Researcher: The target is a NinX family phage protein from Burkholderiales, possibly just one domain of it, and the starting design is a minibinder.

Target: MRTAELTGELLDYWVARANGWTFGPQHKALECDVWRDADGQIVGTIPASAYRPSTDWALGGPIIERERLIIAAGNNYWAAIDTNPANGLIYEICEVGRHGCTGPTPLVAAMRVYVASKFGDVVEDVERAAQLDGGQGEGK

Starting design: MSERVKEILEKIKNMSPEELKEYAKELAEKESEIDLAILLVFARIDGGDSDFAKNFLAALKEAIREKKQ

Predicted structure:
């Protein structure tokens, strides 16, 4: 799936993955799925379904600040630009790519370019991976 | 920046290939690297699949590469 086309829950999932987090296992006391860091610790005390950085400024804003993303308003869209030279050549951003994404809101554009900065132009299709893990397609 | 991109897109519609190359060189020399990045993104989106926008983007990328060398 193309990173610049991510939206909704799938975009938020890949933002969490870009943070270095993993999904699950479920928290028994909260009875919900959670994000965990590399040490297995719950990232905050909120359920994974409440991690919505693409629509919640309190969650997405710190990412914009930490990553020093450029946010710019277009005519009927927002652009977000990652100009960090360690992430590649800046003048290669004319397409869906690592350094420049757009979206209907500043947060969507920013979260798209953040994910692209960590994983590039294409990410694994989560539905496709779930199908493979759920015993569809190739056998175990 | 969106208003500036609109003006640029109107201006380049009437340029010859030689004029476009020279204009791209002027932009690459005068604009900051960050402003060039913004310009590339906005021109790509606002120019769509038009031939004049594609030609402008190609000329600008080439001018940036030549400056970096």
């Amino acid at each position: 799936m193309r990173t610049a086309e991510l939206t909704g829950e799938l975009l938020d999932y890949w933002v969490a993955r870009a943070n270095g987090w993993t999904f699950g296992p479920q928290h028994k006391a909260l009875e919900c799925d959670v994000w965990r860091d590399a040490d297995g610790q719950i990232v905050g005390t909120i359920p994974a379904s409440a991690y919505r950085p693409s629509t919640d400024w309190a969650l997405g804003g710190p990412i914009i600040e930490r990553e020093r993303l450029i946010i710019a308003a277009g005519n009927n869209y927002w652009a977000a630009i990652d100009t960090n030279p360690a992430n590649g050549l800046i003048y290669e951003i004319c397409e869906v790519g690592r350094h420049g994404c757009t979206g209907p809101t500043p947060l969507v554009a920013a979260m798209r370019v953040y994910v692209a900065s960590k994983f590039g132009d294409v990410v694994e299709d989560v539905e496709r991976a779930a199908q493979l893990d759920g015993g569809q397609g190739e056998g175990k | 920046m969106s208003e500036r991109v609109k003006e640029i897109l109107e201006k380049i519609k009437n340029m010859s290939p030689e004029e476009l190359k020279e204009y791209a060189k002027e932009l690459a020399e005068k604009e900051s690297e960050i402003d060039l990045a913004i310009l590339l993104v906005f021109a790509r989106i606002d120019g769509g699949d038009s031939d004049f926008a594609k030609n402008f983007l190609a000329a600008l990328k080439e001018a940036i590469r030549e400056k970096k060398q």

How does the binder sit?

Modeller: Every structure and outcome here is computed rather than measured, so any of them may be mistaken. The binder's third helix lies across a largely hydrophobic surface. Its I34, I38 and V41 cover the target's I70 and I81, while E33 and A37 meet target I90. Binder F42, I45 and D46 gather around target Y77, with D46 hydrogen bonding to it. The fourth helix rests against the target's Y91 and C94.

Researcher: What happens with V to N at position 41 and F to R at position 42?

Modeller: The pair is predicted to weaken binding. In the parent sequence, V41 touches target I81, and F42 spreads over the target's A72 to G74, Y77 and A79. The new design has no reliable placement. Polar groups probably suit these nonpolar surfaces poorly, though either change could be responsible.

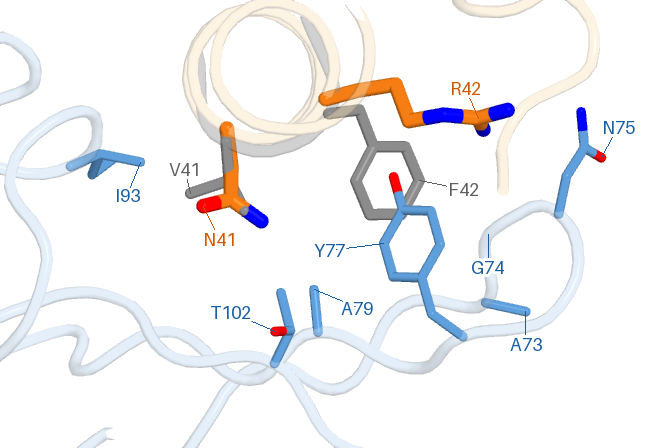
Binder changes V to N at 41 and F to R at 42, with old side chains gray, new ones orange and target residues, including Y77 and A79, blue. In every panel, a dashed line is a polar contact in that particular model; the description keeps to bonds found in a majority of the models.

Researcher: And I to S at position 34, with D to L at position 46?

Modeller: That design is inferior by the score, and its position on the target is uncertain. Serine offers little to cover target I70, and leucine cannot make the side-chain hydrogen bond to target Y77. Either loss might matter.

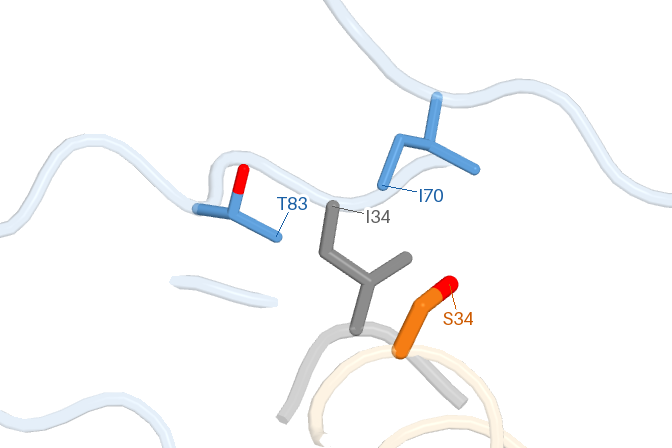
I to S at 34, laid onto the parent's pose, near target I70 and T83.

Researcher: What about K to H at position 6, in the first helix?

Modeller: The score is essentially unchanged. Lysine only grazes target N75, and histidine finds no lasting partner, so little seems to be at stake. Binder K68 picks up target Y91, but the parent sequence stays.

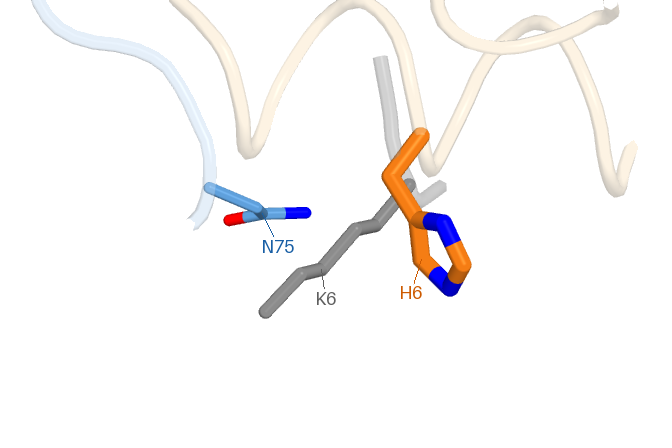
K to H at 6, beside target N75.

Researcher: How about A to F at position 37 and F to N at position 42?

Modeller: Together they are expected to hurt. No dependable pose emerges. A ring may crowd the spot where alanine meets target I90, or asparagine may leave the surface around target A72 poorly covered.

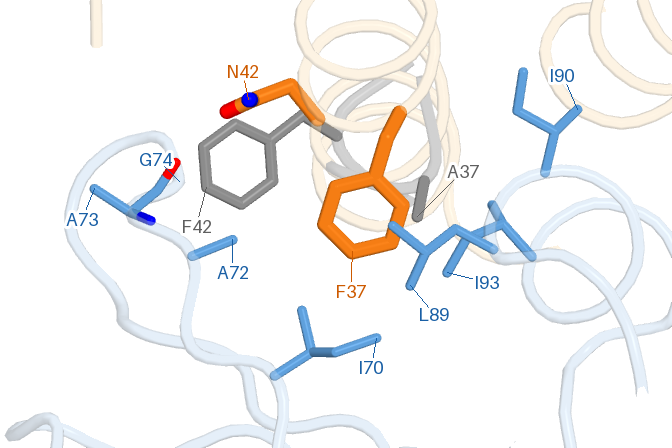
A to F at 37 and F to N at 42, with target A72, G74 and I90.

Researcher: What does I to V at position 45 do?

Modeller: It is computed to be favorable, and joins the parent sequence. Valine keeps the contact with target Y77 and gives up target T102, while binder A37 now reaches target I81. Losing a methylene may let the helix settle more comfortably.

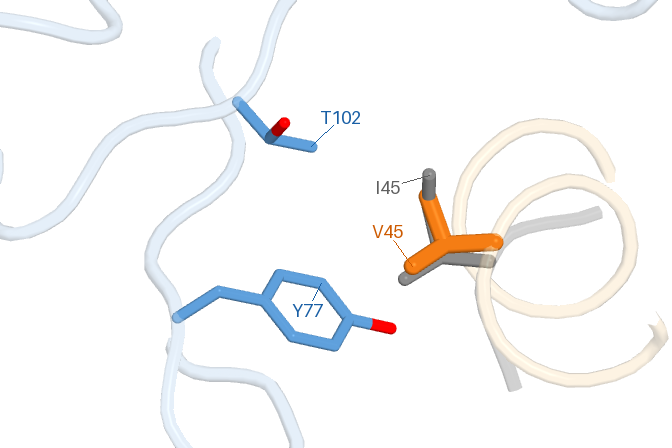
I to V at 45, with target Y77 and T102.

Researcher: Suppose we combine S to K at position 2, L to W at position 57 and I to V at position 64?

Modeller: The combination is inferior by the score. In the parent sequence, S2 hydrogen bonds to target N75, L57 touches target C94, and I64 leans on target Y91. The new design cannot be placed with confidence, so the cause stays open, although tryptophan is a bulky substitute for leucine.

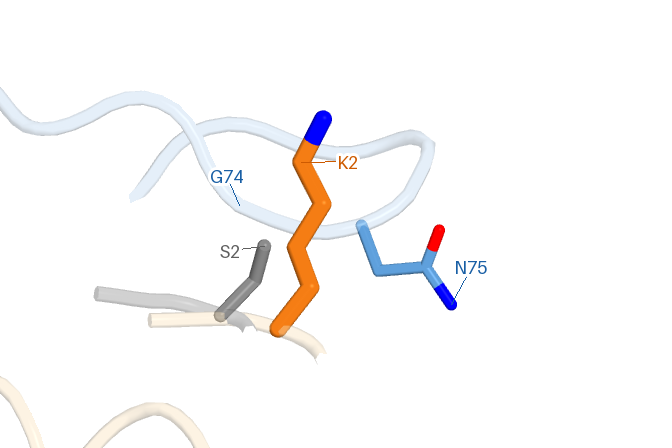
S to K at 2, near target G74 and N75.

Researcher: And F to L at position 42?

Modeller: This change is predicted to strengthen binding, and it is kept. Leucine leaves target A72 and A73 but holds G74 and Y77, and its backbone hydrogen bonds to that tyrosine. Binder S2 also meets target G74. A smaller side chain that is still hydrophobic seems to fit this loop better.

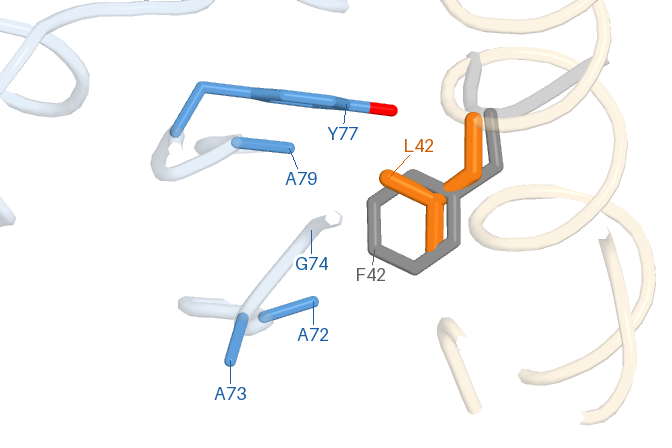
F to L at 42, with target A72, G74 and Y77.

Researcher: What comes of A to K at position 37 with R to Q at position 65?

Modeller: They are expected to hurt badly, and the pose becomes unreliable. A37 sits against the target's I81 and I90, where burying a charge would plausibly be costly. Replacing R65 may also disturb its contact with target Y91, so the lysine is only a suspect.

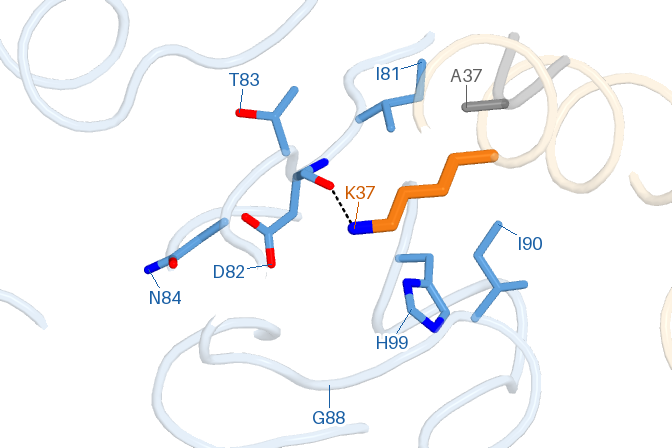
A to K at 37, among target I81, T83 and I90.

Researcher: How does R to K at position 44 fare?

Modeller: It comes out about even and is not adopted. Arginine touches target C94 and hydrogen bonds to its backbone, whereas lysine lies against target V96. Binder V41 shifts from target I93 to V96, and binder K61 loses target Y91 and a salt bridge to target E95, all without a clear net effect.

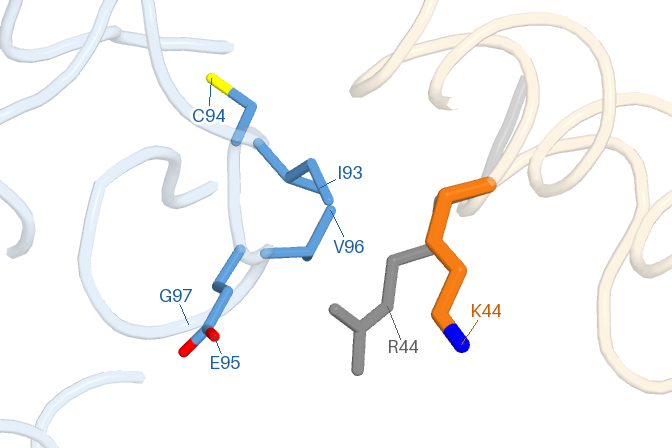
R to K at 44, with target C94 and V96.

Researcher: What about I to V at position 38 and D to E at position 46?

Modeller: These are computed to be unfavorable. The shorter residue 38 keeps target I81 but loses I70 and A72. Glutamate still hydrogen bonds to target Y77, yet binder L42 loses its backbone bond there, and binder A37 leaves target I81. Thinner packing or the longer acid could explain the result.

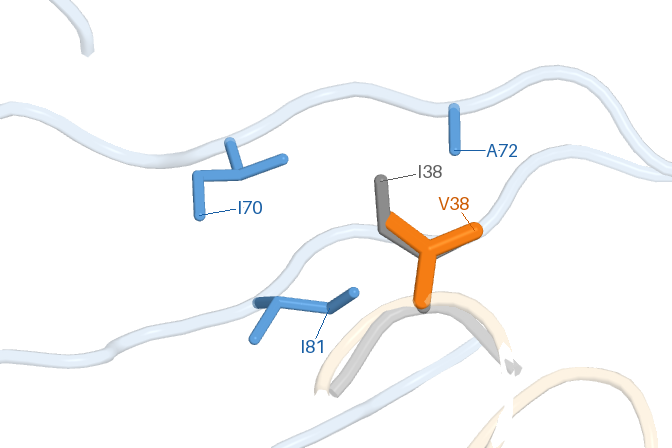
I to V at 38, with target I70, A72 and I81.

Researcher: And K to E at position 6?

Modeller: Reversing the charge makes no real difference to the score, so the parent sequence stands. Lysine rests on target N75, and glutamate merely brushes it. A few contacts shift elsewhere, including the loss of binder R44's hydrogen bond to target C94, but position 6 looks peripheral.

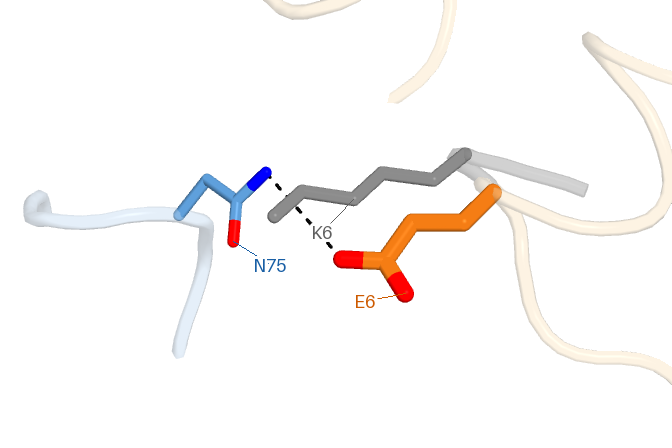
K to E at 6, beside target N75.

Researcher: What if I to V at position 38 comes with V to F at position 41?

Modeller: This design is superior by the score and becomes the parent sequence. Valine at 41 touches the target's I81 and I93, and phenylalanine extends that to A79 and the strand from G100 to T102. Binder V45 also regains target T102. Residue 38 again loses target I70 and A72, and the hydrogen bonds from binder L42 and R44 disappear. The ring's broad coverage probably outweighs those losses.

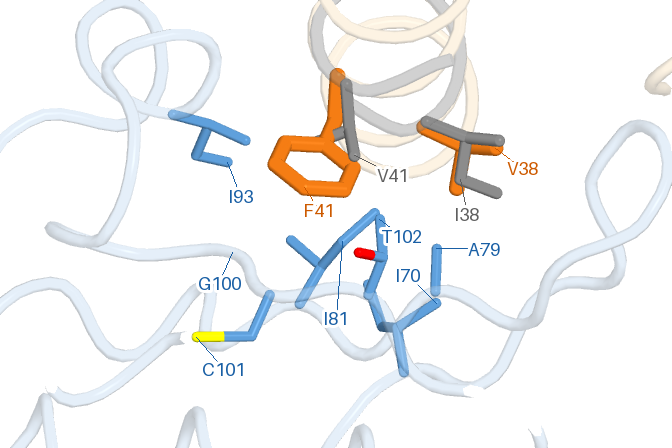
I to V at 38 and V to F at 41, with target I81 and G100 to T102.

Researcher: How about S to Y at position 2, L to I at position 40 and R to H at position 44?

Modeller: The effect is computed to be roughly neutral, and none is retained. Tyrosine extends from target G74 to A73 and N75, and residue 40 swaps target Y91 for I93. Histidine keeps target C94, bonds to its backbone and adds V96. Evidently, extra contacts need not improve a prediction.

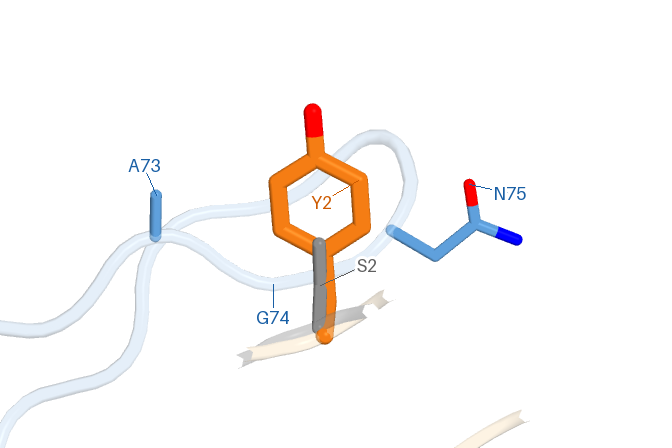
S to Y at 2, along target A73 to N75.

Researcher: And S to A at position 2, with F to V at position 41?

Modeller: Predicted binding weakens, so the parent sequence stays. Alanine touches target G74 just as serine does, but valine loses the ring's contacts with target A79, C101 and T102. That points toward position 41 as the likely cause.

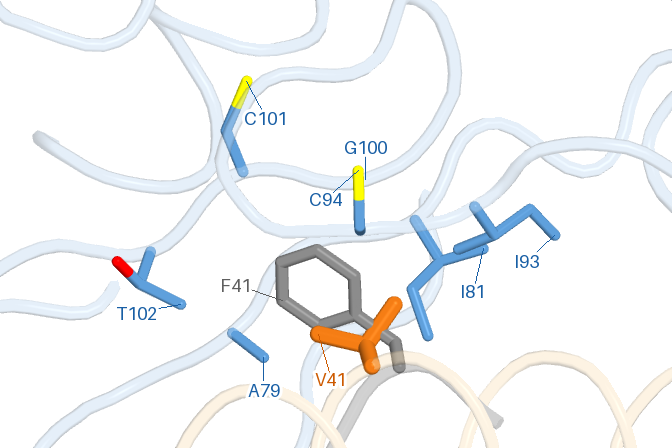
F to V at 41, with target A79, C101 and T102.

Researcher: What does R to K at position 44 do in the current parent sequence?

Modeller: It is expected neither to help nor to hurt, and is set aside. Arginine's contact with target C94 gives way to lysine lying along target E95 and bonding to its backbone. This loop seems to accept several long polar side chains.

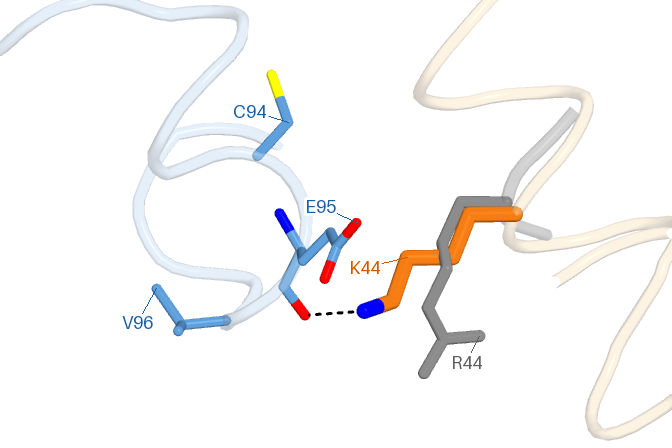
R to K at 44, with target C94, E95 and V96.

Researcher: What about A to I at position 37 and L to I at position 39?

Modeller: The pair is expected to help, and both carry forward. Alanine touches the target's I90 and I93, whereas isoleucine spans I70, I81, T83 and I90. Binder E33 and V38 lose their contacts with target I90 and I81, respectively. Residue 39 stays clear of the target, so better hydrophobic filling at 37 is the likelier explanation, though it is not isolated.

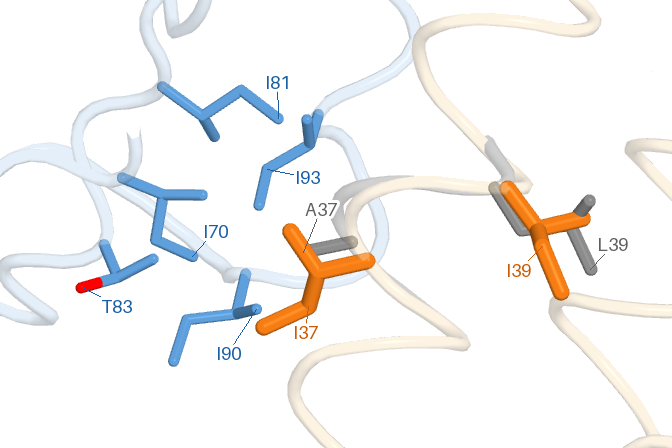
A to I at 37 and L to I at 39, with target I70, I81 and I90.

Researcher: And S to A at position 2 alone?

Modeller: The score holds level, and serine stays. Both residues touch target G74, so the hydroxyl appears dispensable. That supports attributing the earlier decline to the loss of binder F41.

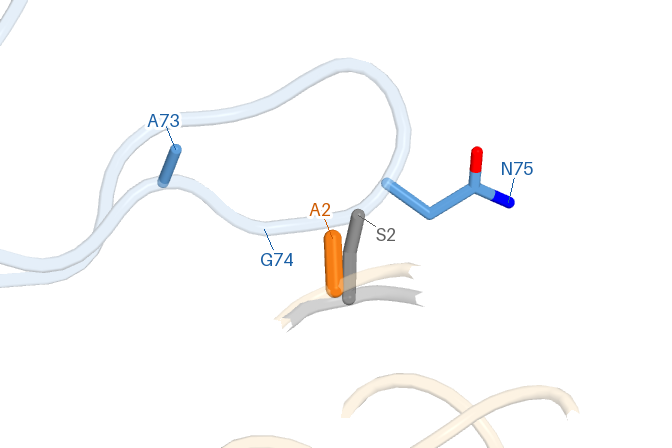
S to A at 2, near target G74.

Researcher: How do E to Y at position 31, R to K at position 44 and L to V at position 57 fare together?

Modeller: They are computed to be favorable, and all are kept. Lysine preserves arginine's hydrogen bond to the target's C94 backbone but lies against V96, which binder V45 now reaches too. Loop residue 31 has no steady partner before or after, and residue 57 loses a faint touch on target C94. Since lysine alone is neutral in earlier designs, the contacts do not readily explain the gain.

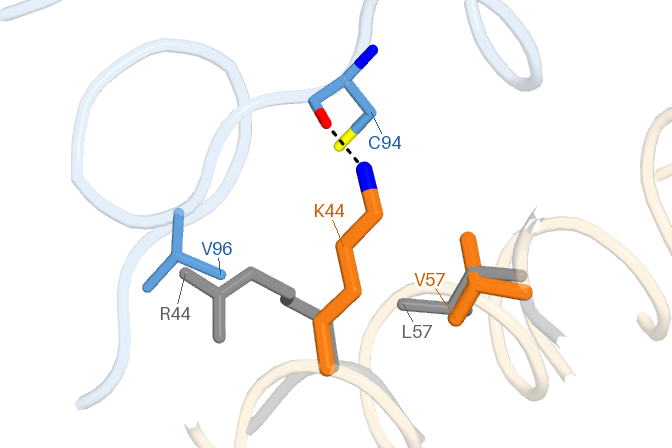
R to K at 44 and L to V at 57, with target C94 and V96.

Researcher: Which design is best overall?

Modeller: That one, which is far superior to the start by the score and has a confidently modelled interface.

Final design: MSERVKEILEKIKNMSPEELKEYAKELAEKYSEIDLIVILFLAKVDGGDSDFAKNFVAALKEAIREKKQ

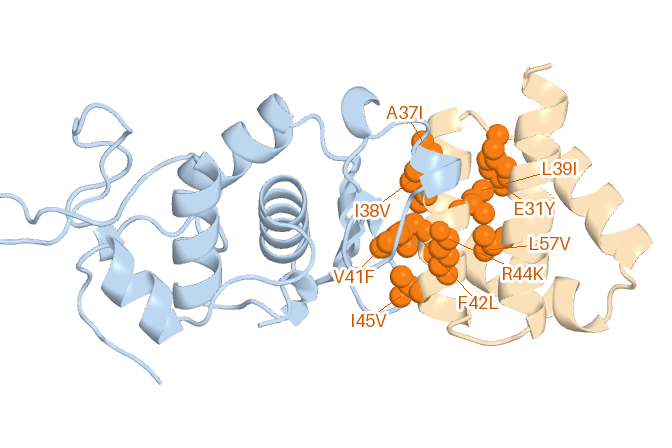
The final complex, with the target pale blue, the binder pale orange and side chains differing from the start as orange spheres.

Researcher: So what does this target want from a binder?

Modeller: The predictions favor a hydrophobic third helix with carefully matched side-chain sizes. They favor phenylalanine at binder position 41, covering target A79, I81 and G100 to T102, and probably isoleucine at 37, against target I81 and I90. Beside target Y77, leucine at 42 and valine at 45 do better than their larger predecessors, while D46 supplies a hydrogen bond. A long polar residue at 44 suits the loop around target C94. In the fourth helix, K61, I64, R65 and K68 engage target Y91 and E92, with R65 forming a salt bridge, although their individual worth is untested. Binder positions 2 and 6 tolerate some variety.

The predictions argue against polar or charged residues at 41 and 42, lysine or phenylalanine at 37, shrinking F41, and replacing I34 or D46. Those warnings come from combined changes, so they are less certain than the preferences for L42 and V45.